# Nanobody mutations against a DUF433 domain-containing protein

The target is a DUF433 domain-containing protein from the Terrabacteria group.

Target sequence: MAISPTMDALIEQNSKLRGGRPLIAGTGTTVRTIVGLYKLGLVPEEIAVQLPHLSLAQIYAGLTYYHLHVDAVEADILADAEAQLMAQASQTNDAR

Starting nanobody, numbered sequentially rather than by an antibody scheme: QLQLVESGGGLVQAGGSMRLSCAASGFIGNYGVGWHRQAPGKQRELVAKIYIDWTVYDDSVKGRFTISRDNTKNTVYLQMNSLKVEDTAVYYCAAGPAGPGDRPKYWGQGTQVTVSS

Predicted complex (target, then binder):
Amino acid sequence: MAISPTMDALIEQNSKLRGGRPLIAGTGTTVRTIVGLYKLGLVPEEIAVQLPHLSLAQIYAGLTYYHLHVDAVEADILADAEAQLMAQASQTNDAR
Amino acid sequence: QLQLVESGGGLVQAGGSMRLSCAASGFIGNYGVGWHRQAPGKQRELVAKIYIDWTVYDDSVKGRFTISRDNTKNTVYLQMNSLKVEDTAVYYCAAGPAGPGDRPKYWGQGTQVTVSS
């Protein structure tokens, strides 16, 4: 149901939290965190073991958000990978 | 064609430590990379997997093994501590596109780890 208030209540975005990334409401856990474990190949029940502060419903909400916003979430993940490469190269040069 | 080369294996006494390296011939930053092992007469099993900085471990190695990556070197590491005789196996590096249901597409040739009592 595109108009379900329960689904909307499970995801929040706040420009002052985690750079405005979508979060599981009432937690500091981003949708991106759930998606990373999912892309490792974990099923939702296994993700719940890794993130024991989240309910299975919260994990499915995060994955539903991901599938509704695939391009945005994928771009965010890829931008992090590029930023990690640049940060590692800078730290390596500094630590020489 | 991505190539993976393992190194760092050898003979070690129980309780000892060893670090394996998996060097990739190209960029692996968006790949899921895992270490698998195969003991004689047994099936190959996943030991640990890394995607960006998400990690997962088999229960038998949790707390003893650490997977990590250095993206500037296209290299993934497996630090193995508190080694046991039952950790004796050929260790393989494997890589593939990250995602649910994805399977490794590229495999290294393996490096032998032998833990003596």

All structures and binding effects described here are computed predictions, not measurements.

## Trial 1: Gly29Leu

Binder Gly29, in CDR1, has no steady contact with the target. Compared with the starting sequence, Gly29Leu produces tighter predicted binding. The leucine rests against target Leu78, Ala81 and Glu82, probably covering helix surface that glycine cannot reach. This variant becomes the parent sequence, the best design so far and the basis for further mutation.

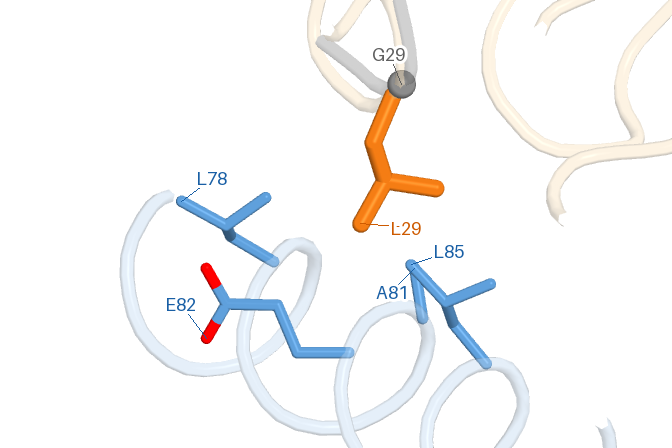
Gly29Leu beside target Leu78, Ala81, Glu82 and Leu85, with the old residue gray, the new one orange and the target's residues blue. Here and below, any dashes link polar atoms that lie close in one sampled model; the text follows the consensus of the predictions, so the two can differ.

## Trial 2: Ala98Asp

In CDR3, binder Ala98 touches target Lys39 and hydrogen-bonds to it through its own backbone. According to the prediction, the Ala98Asp variant binds far worse than the parent sequence. No reliable bound arrangement emerges. Despite the nearby lysine, a carboxylate may be too costly to strip of water here.

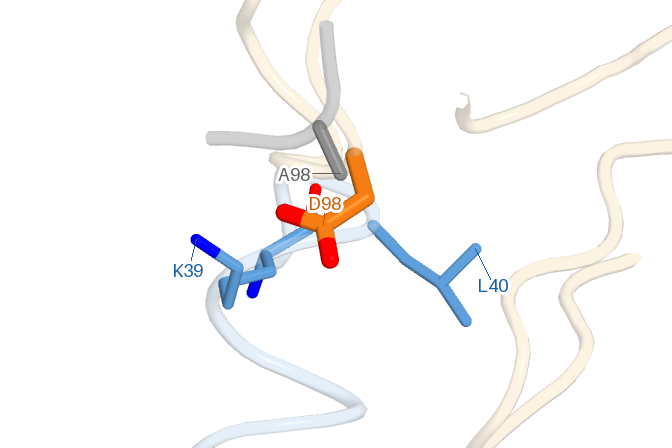
Ala98Asp overlaid on the parent's pose, with target Lys39 and Leu40.

## Trial 3: Trp54Phe

Binder Trp54, in CDR2, lies against target Thr33, Gly36, Leu37 and Leu40. The Trp54Phe mutation reduces predicted affinity. Phenylalanine gives up target Leu37 and touches Arg32, which also gains a salt bridge from binder Asp53, while binder Leu29 and Asn30 leave target Leu78. The smaller ring probably covers this helix face less fully.

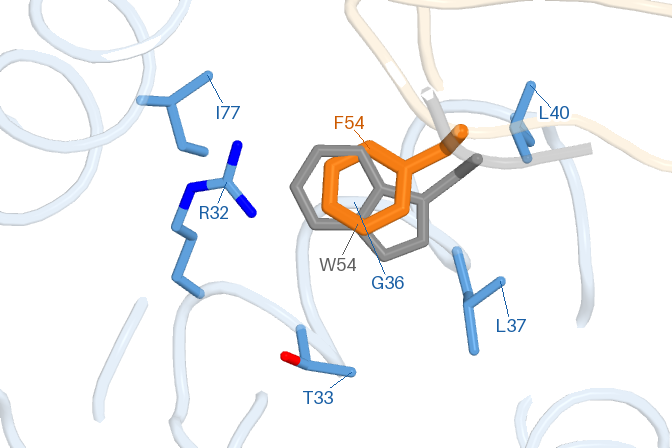
Trp54Phe with target Arg32, Thr33, Gly36, Leu37, Leu40 and Ile77.

## Trial 4: Tyr51Gln

Binder Tyr51, in CDR2, contacts target Gly36, Lys39, Leu40 and Ile77. With Tyr51Gln, predicted affinity worsens sharply. The binder shifts, and glutamine hydrogen-bonds to target Asp80 instead. Binder Leu29 and Asn30 lose target Leu78, and binder Ile52 loses target Ala81. A flexible polar side chain apparently cannot replace the ring's broad surface.

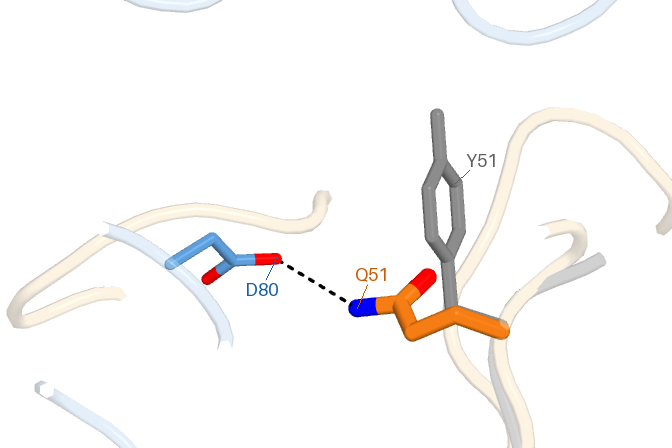
Tyr51Gln with target Asp80, the old binder overlaid on the new pose.

## Trial 5: Tyr51Phe

This mutation removes the hydroxyl from binder Tyr51, whose ring meets target Gly36, Lys39, Leu40 and Ile77. The Tyr51Phe variant is expected to bind less tightly than the parent sequence. Phenylalanine keeps those neighbors, although binder Leu29 loses target Leu78. This suggests that the hydroxyl contributes, through either polarity or extra reach.

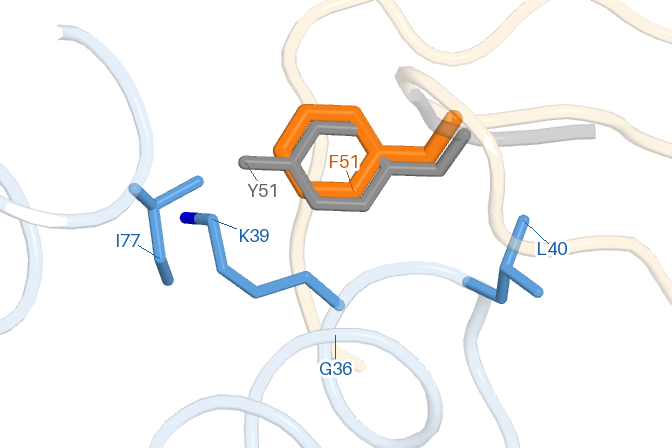
Tyr51Phe with target Gly36, Lys39, Leu40 and Ile77.

## Trial 6: Tyr51Leu

Tyr51Leu puts a branched aliphatic side chain where the binder's ring touches target Gly36, Lys39, Leu40 and Ile77. Its computed binding is much weaker than that of the parent sequence. The variant cannot be placed on the target with confidence. Hydrophobicity alone seems insufficient without a flat aromatic face.

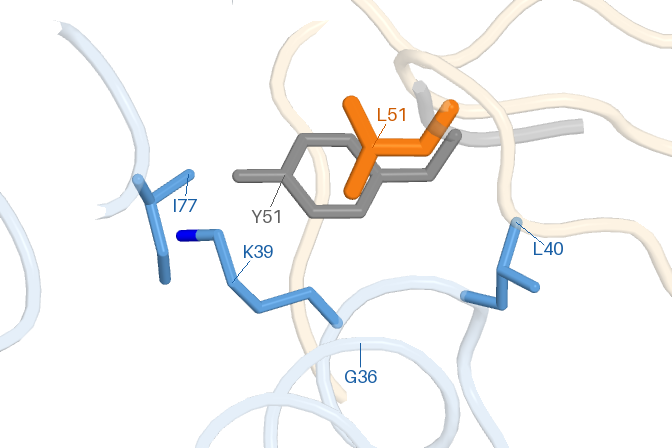
Tyr51Leu with target Gly36, Lys39, Leu40 and Ile77.

## Trial 7: Lys49Ile

Binder Lys49, in CDR2, leans on target Leu40. Compared with the parent sequence, Lys49Ile produces far looser predicted binding. The modelled complex is too uncertain to show new contacts. In the starting design the lysine also hydrogen-bonds to the backbone of target Leu40, so its length and amino group may both matter.

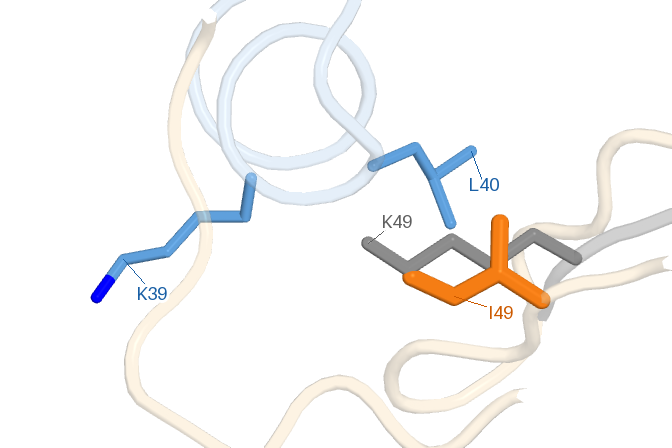
Lys49Ile with target Lys39 and Leu40.

## Trial 8: Ile52Thr

Binder Ile52, in CDR2, sits against target Ile77 and Ala81. According to the prediction, the Ile52Thr variant binds much worse than the parent sequence. Its position on the target is unresolved. Threonine keeps the branching but is smaller and polar, probably a poor match for this nonpolar patch.

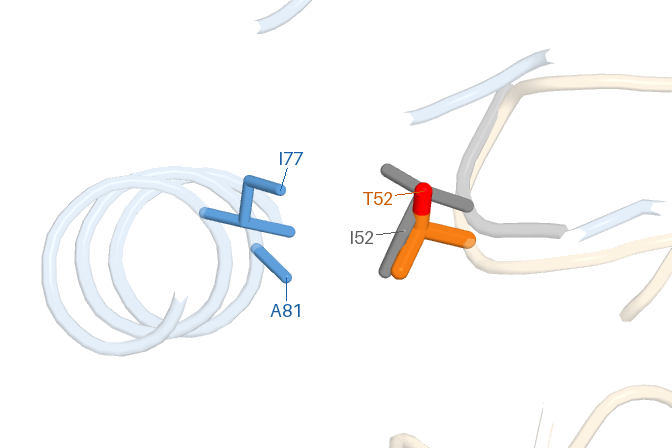
Ile52Thr with target Ile77 and Ala81.

## Trial 9: Ile52Val

Valine shortens binder Ile52 by a carbon where it meets target Ile77 and Ala81. The Ile52Val mutation reduces predicted affinity. The new side chain only grazes those residues. The loss is milder than with threonine, suggesting that both reach and nonpolar character count.

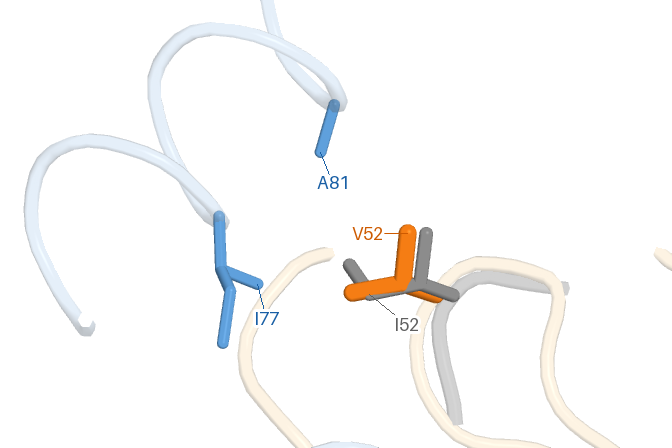
Ile52Val with target Ile77 and Ala81.

## Trial 10: Trp54Tyr

Trp54Tyr replaces the binder indole that covers target Thr33, Gly36, Leu37 and Leu40. Predicted affinity for the target worsens. Tyrosine retains all of these except Leu37, and binder Asn30 loses target Leu78. As with phenylalanine, a single ring seems too small, and the hydroxyl does not appear to compensate.

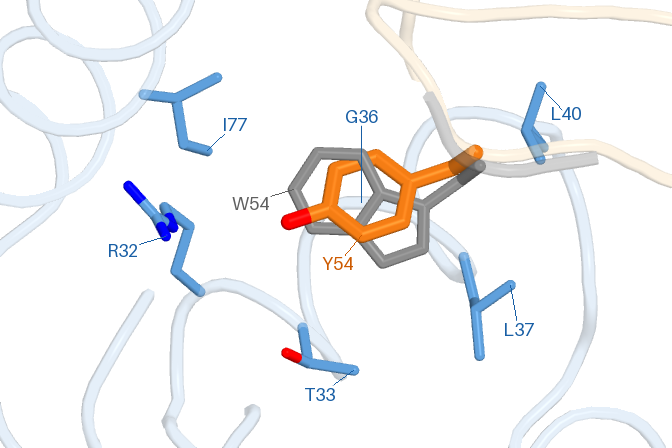
Trp54Tyr with target Arg32, Thr33, Gly36, Leu37, Leu40 and Ile77.

## Trial 11: Asn30Ile

Binder Asn30, in CDR1, touches target Leu78. The Asn30Ile variant is expected to bind less tightly than the parent sequence. Isoleucine still meets target Leu78, but binder Leu29 no longer does. The branched side chain may compete with its neighbor for the same surface.

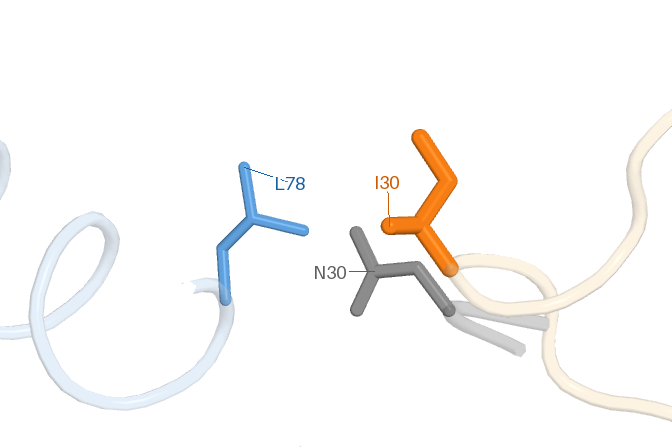
Asn30Ile with target Leu78.

## Trial 12: Val56Leu

Binder Val56, in CDR2, contacts target Leu40 and the loop residue Leu42. Modelled binding of the Val56Leu variant is on par with that of the parent sequence. Leucine touches the same residues, so its extra carbon seems to add little. The parent keeps valine.

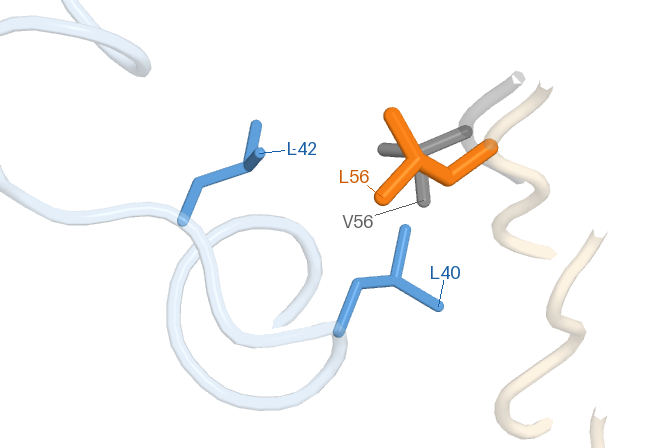
Val56Leu with target Leu40 and Leu42.

## Trial 13: Asp53Glu

Binder Asp53, in CDR2, makes no consistent target contact in the parent sequence. Against that parent, Asp53Glu produces tighter predicted binding and is carried forward. The glutamate lies near the like-charged target Asp80, and binder Leu29 loses target Leu78, so the contacts do not explain the gain. The longer side chain might bring its charge closer to target Arg32.

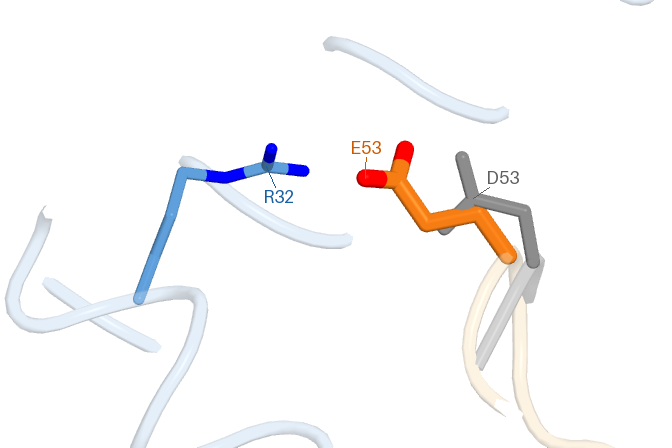
Asp53Glu with target Arg32.

## Trial 14: Trp54Tyr

With Glu53 beside it, binder Trp54 touches target Arg32, Thr33, Gly36, Leu37, Leu40 and Ile77. According to the prediction, the Trp54Tyr variant binds far worse than this parent sequence. Tyrosine reaches only target Thr33, Gly36 and Leu40. The penalty exceeds that in trial 10, perhaps because tryptophan now covers more of the target.

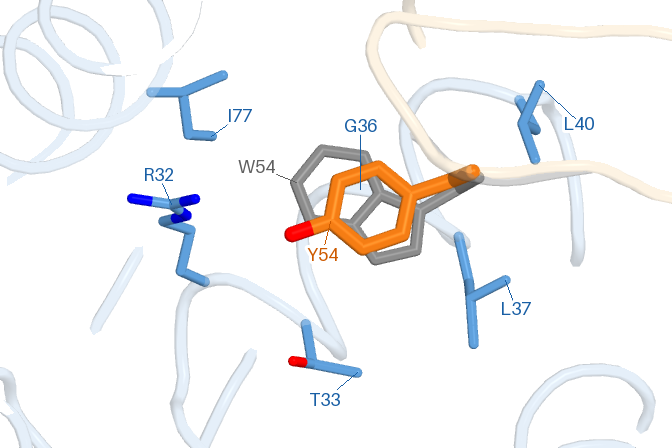
Trp54Tyr with target Arg32, Thr33, Gly36, Leu37, Leu40 and Ile77.

## Trial 15: Tyr51Trp

Tryptophan enlarges the binder ring facing target Gly36, Lys39, Leu40 and Ile77. The Tyr51Trp mutation is about neutral for predicted affinity, and the parent keeps tyrosine. The indole holds the same contacts, and binder framework residue Asn71 picks up target Leu85. Tryptophan and tyrosine both combine an aromatic face with a hydrogen-bond donor, which may set them apart from phenylalanine, leucine and glutamine.

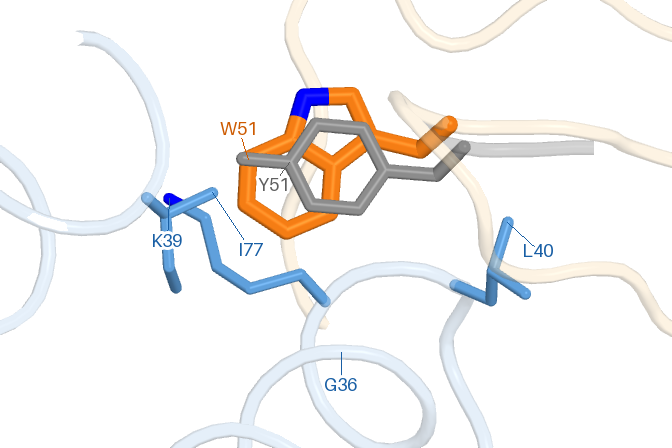
Tyr51Trp with target Gly36, Lys39, Leu40 and Ile77.

## Trial 16: Gly99Glu

Binder Gly99, in CDR3, shares a backbone-to-backbone hydrogen bond with target Lys39. With Gly99Glu, predicted affinity worsens greatly. The binder moves, the glutamate only brushes that lysine, and binder Tyr51 loses target Ile77. Glycine probably permits a loop shape needed for the backbone bond.

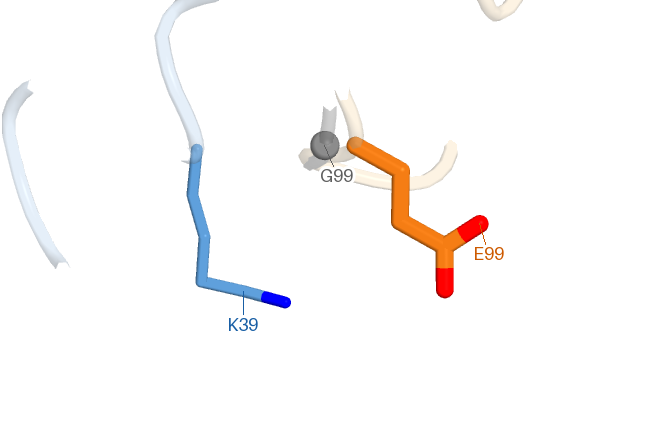
Gly99Glu with target Lys39.

## Trial 17: Gly32Val

Binder Gly32, in CDR1, has no lasting contact with the target. The Gly32Val variant is expected to bind more tightly than the parent sequence, and replaces it. Valine meets target Leu40, which binder Trp54 gives up. Binder Leu29 regains target Leu78 while leaving Glu82, and binder Ile52 loses target Ala81. The valine plausibly fills a gap, although the surrounding rearrangement may also contribute.

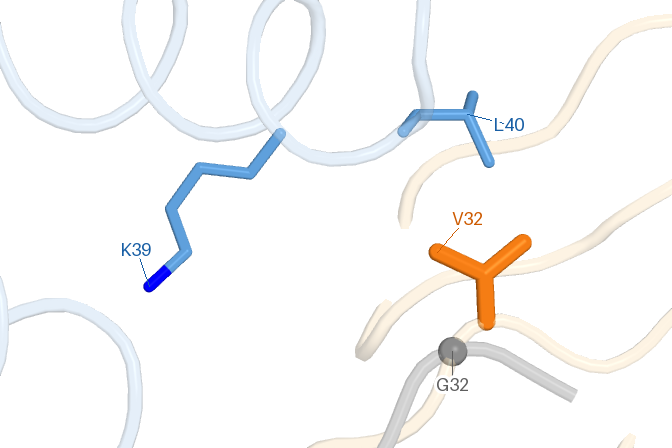
Gly32Val with target Lys39 and Leu40.

## Trial 18: Pro100Ser

Binder Pro100, in CDR3, rests on target Tyr38. Computed binding of the Pro100Ser variant is on par with that of the parent sequence, which keeps proline. Serine makes no steady target contact, suggesting that the proline's contact contributes little.

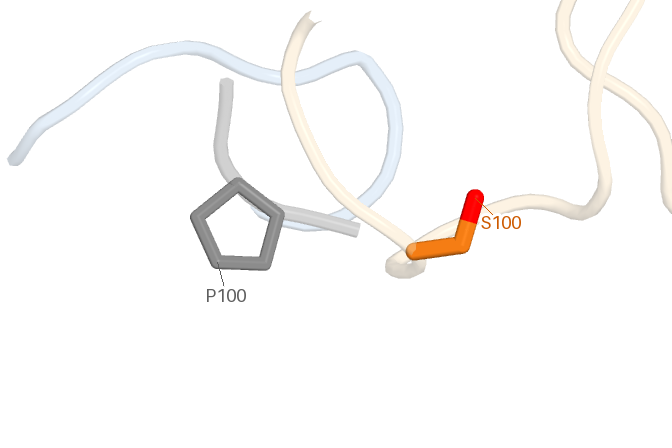
Pro100Ser with the old binder overlaid on the new pose and no target residue near enough to draw.

## The best design

The best design carries Gly29Leu/Gly32Val/Asp53Glu and is predicted to bind far better than the starting nanobody.

Final sequence: QLQLVESGGGLVQAGGSMRLSCAASGFILNYVVGWHRQAPGKQRELVAKIYIEWTVYDDSVKGRFTISRDNTKNTVYLQMNSLKVEDTAVYYCAAGPAGPGDRPKYWGQGTQVTVSS

In its confidently modelled interface, binder Glu53 forms a salt bridge with target Arg32, a possible reason for the gain in trial 13. Binder Tyr51 hydrogen-bonds to target Lys39, and binder Lys49 to the backbone of target Leu40. Binder Leu29, Asn30 and Ile52 gather around target Leu78.

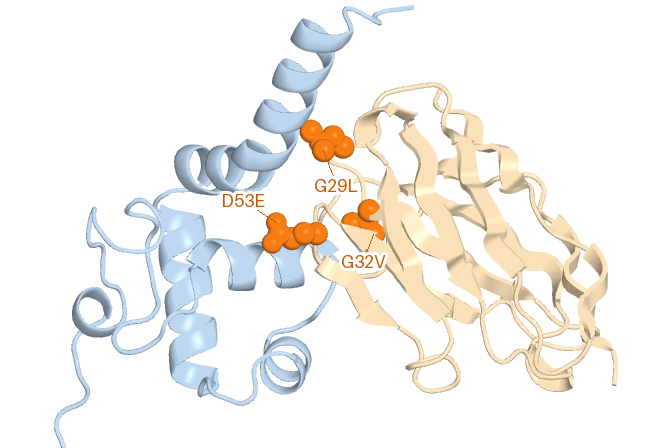
The whole final complex, with the target pale blue, the binder pale orange and side chains that differ from the start as orange spheres.

## What this target wants from a binder

The predictions favor an aromatic CDR2 core against the target helix from Arg32 to Leu40 and against nearby Ile77. Binder position 54 does best with tryptophan, and position 51 with tyrosine or tryptophan. Around that core they favor nonpolar binder side chains: Leu29 and Ile52 near target Leu78, Val32 on target Leu40, and valine or leucine at position 56. The preferred polar links come from binder Lys49, Glu53 and the Gly99 backbone, while position 100 accepts proline or serine.

The predictions argue against smaller rings at binder position 54, losing the ring or its polar group at 51, shorter or polar residues at 52, and isoleucine at 30 or 49. They also strongly disfavor the acidic replacements tried at binder Ala98 and Gly99, even though target Lys39 is close by.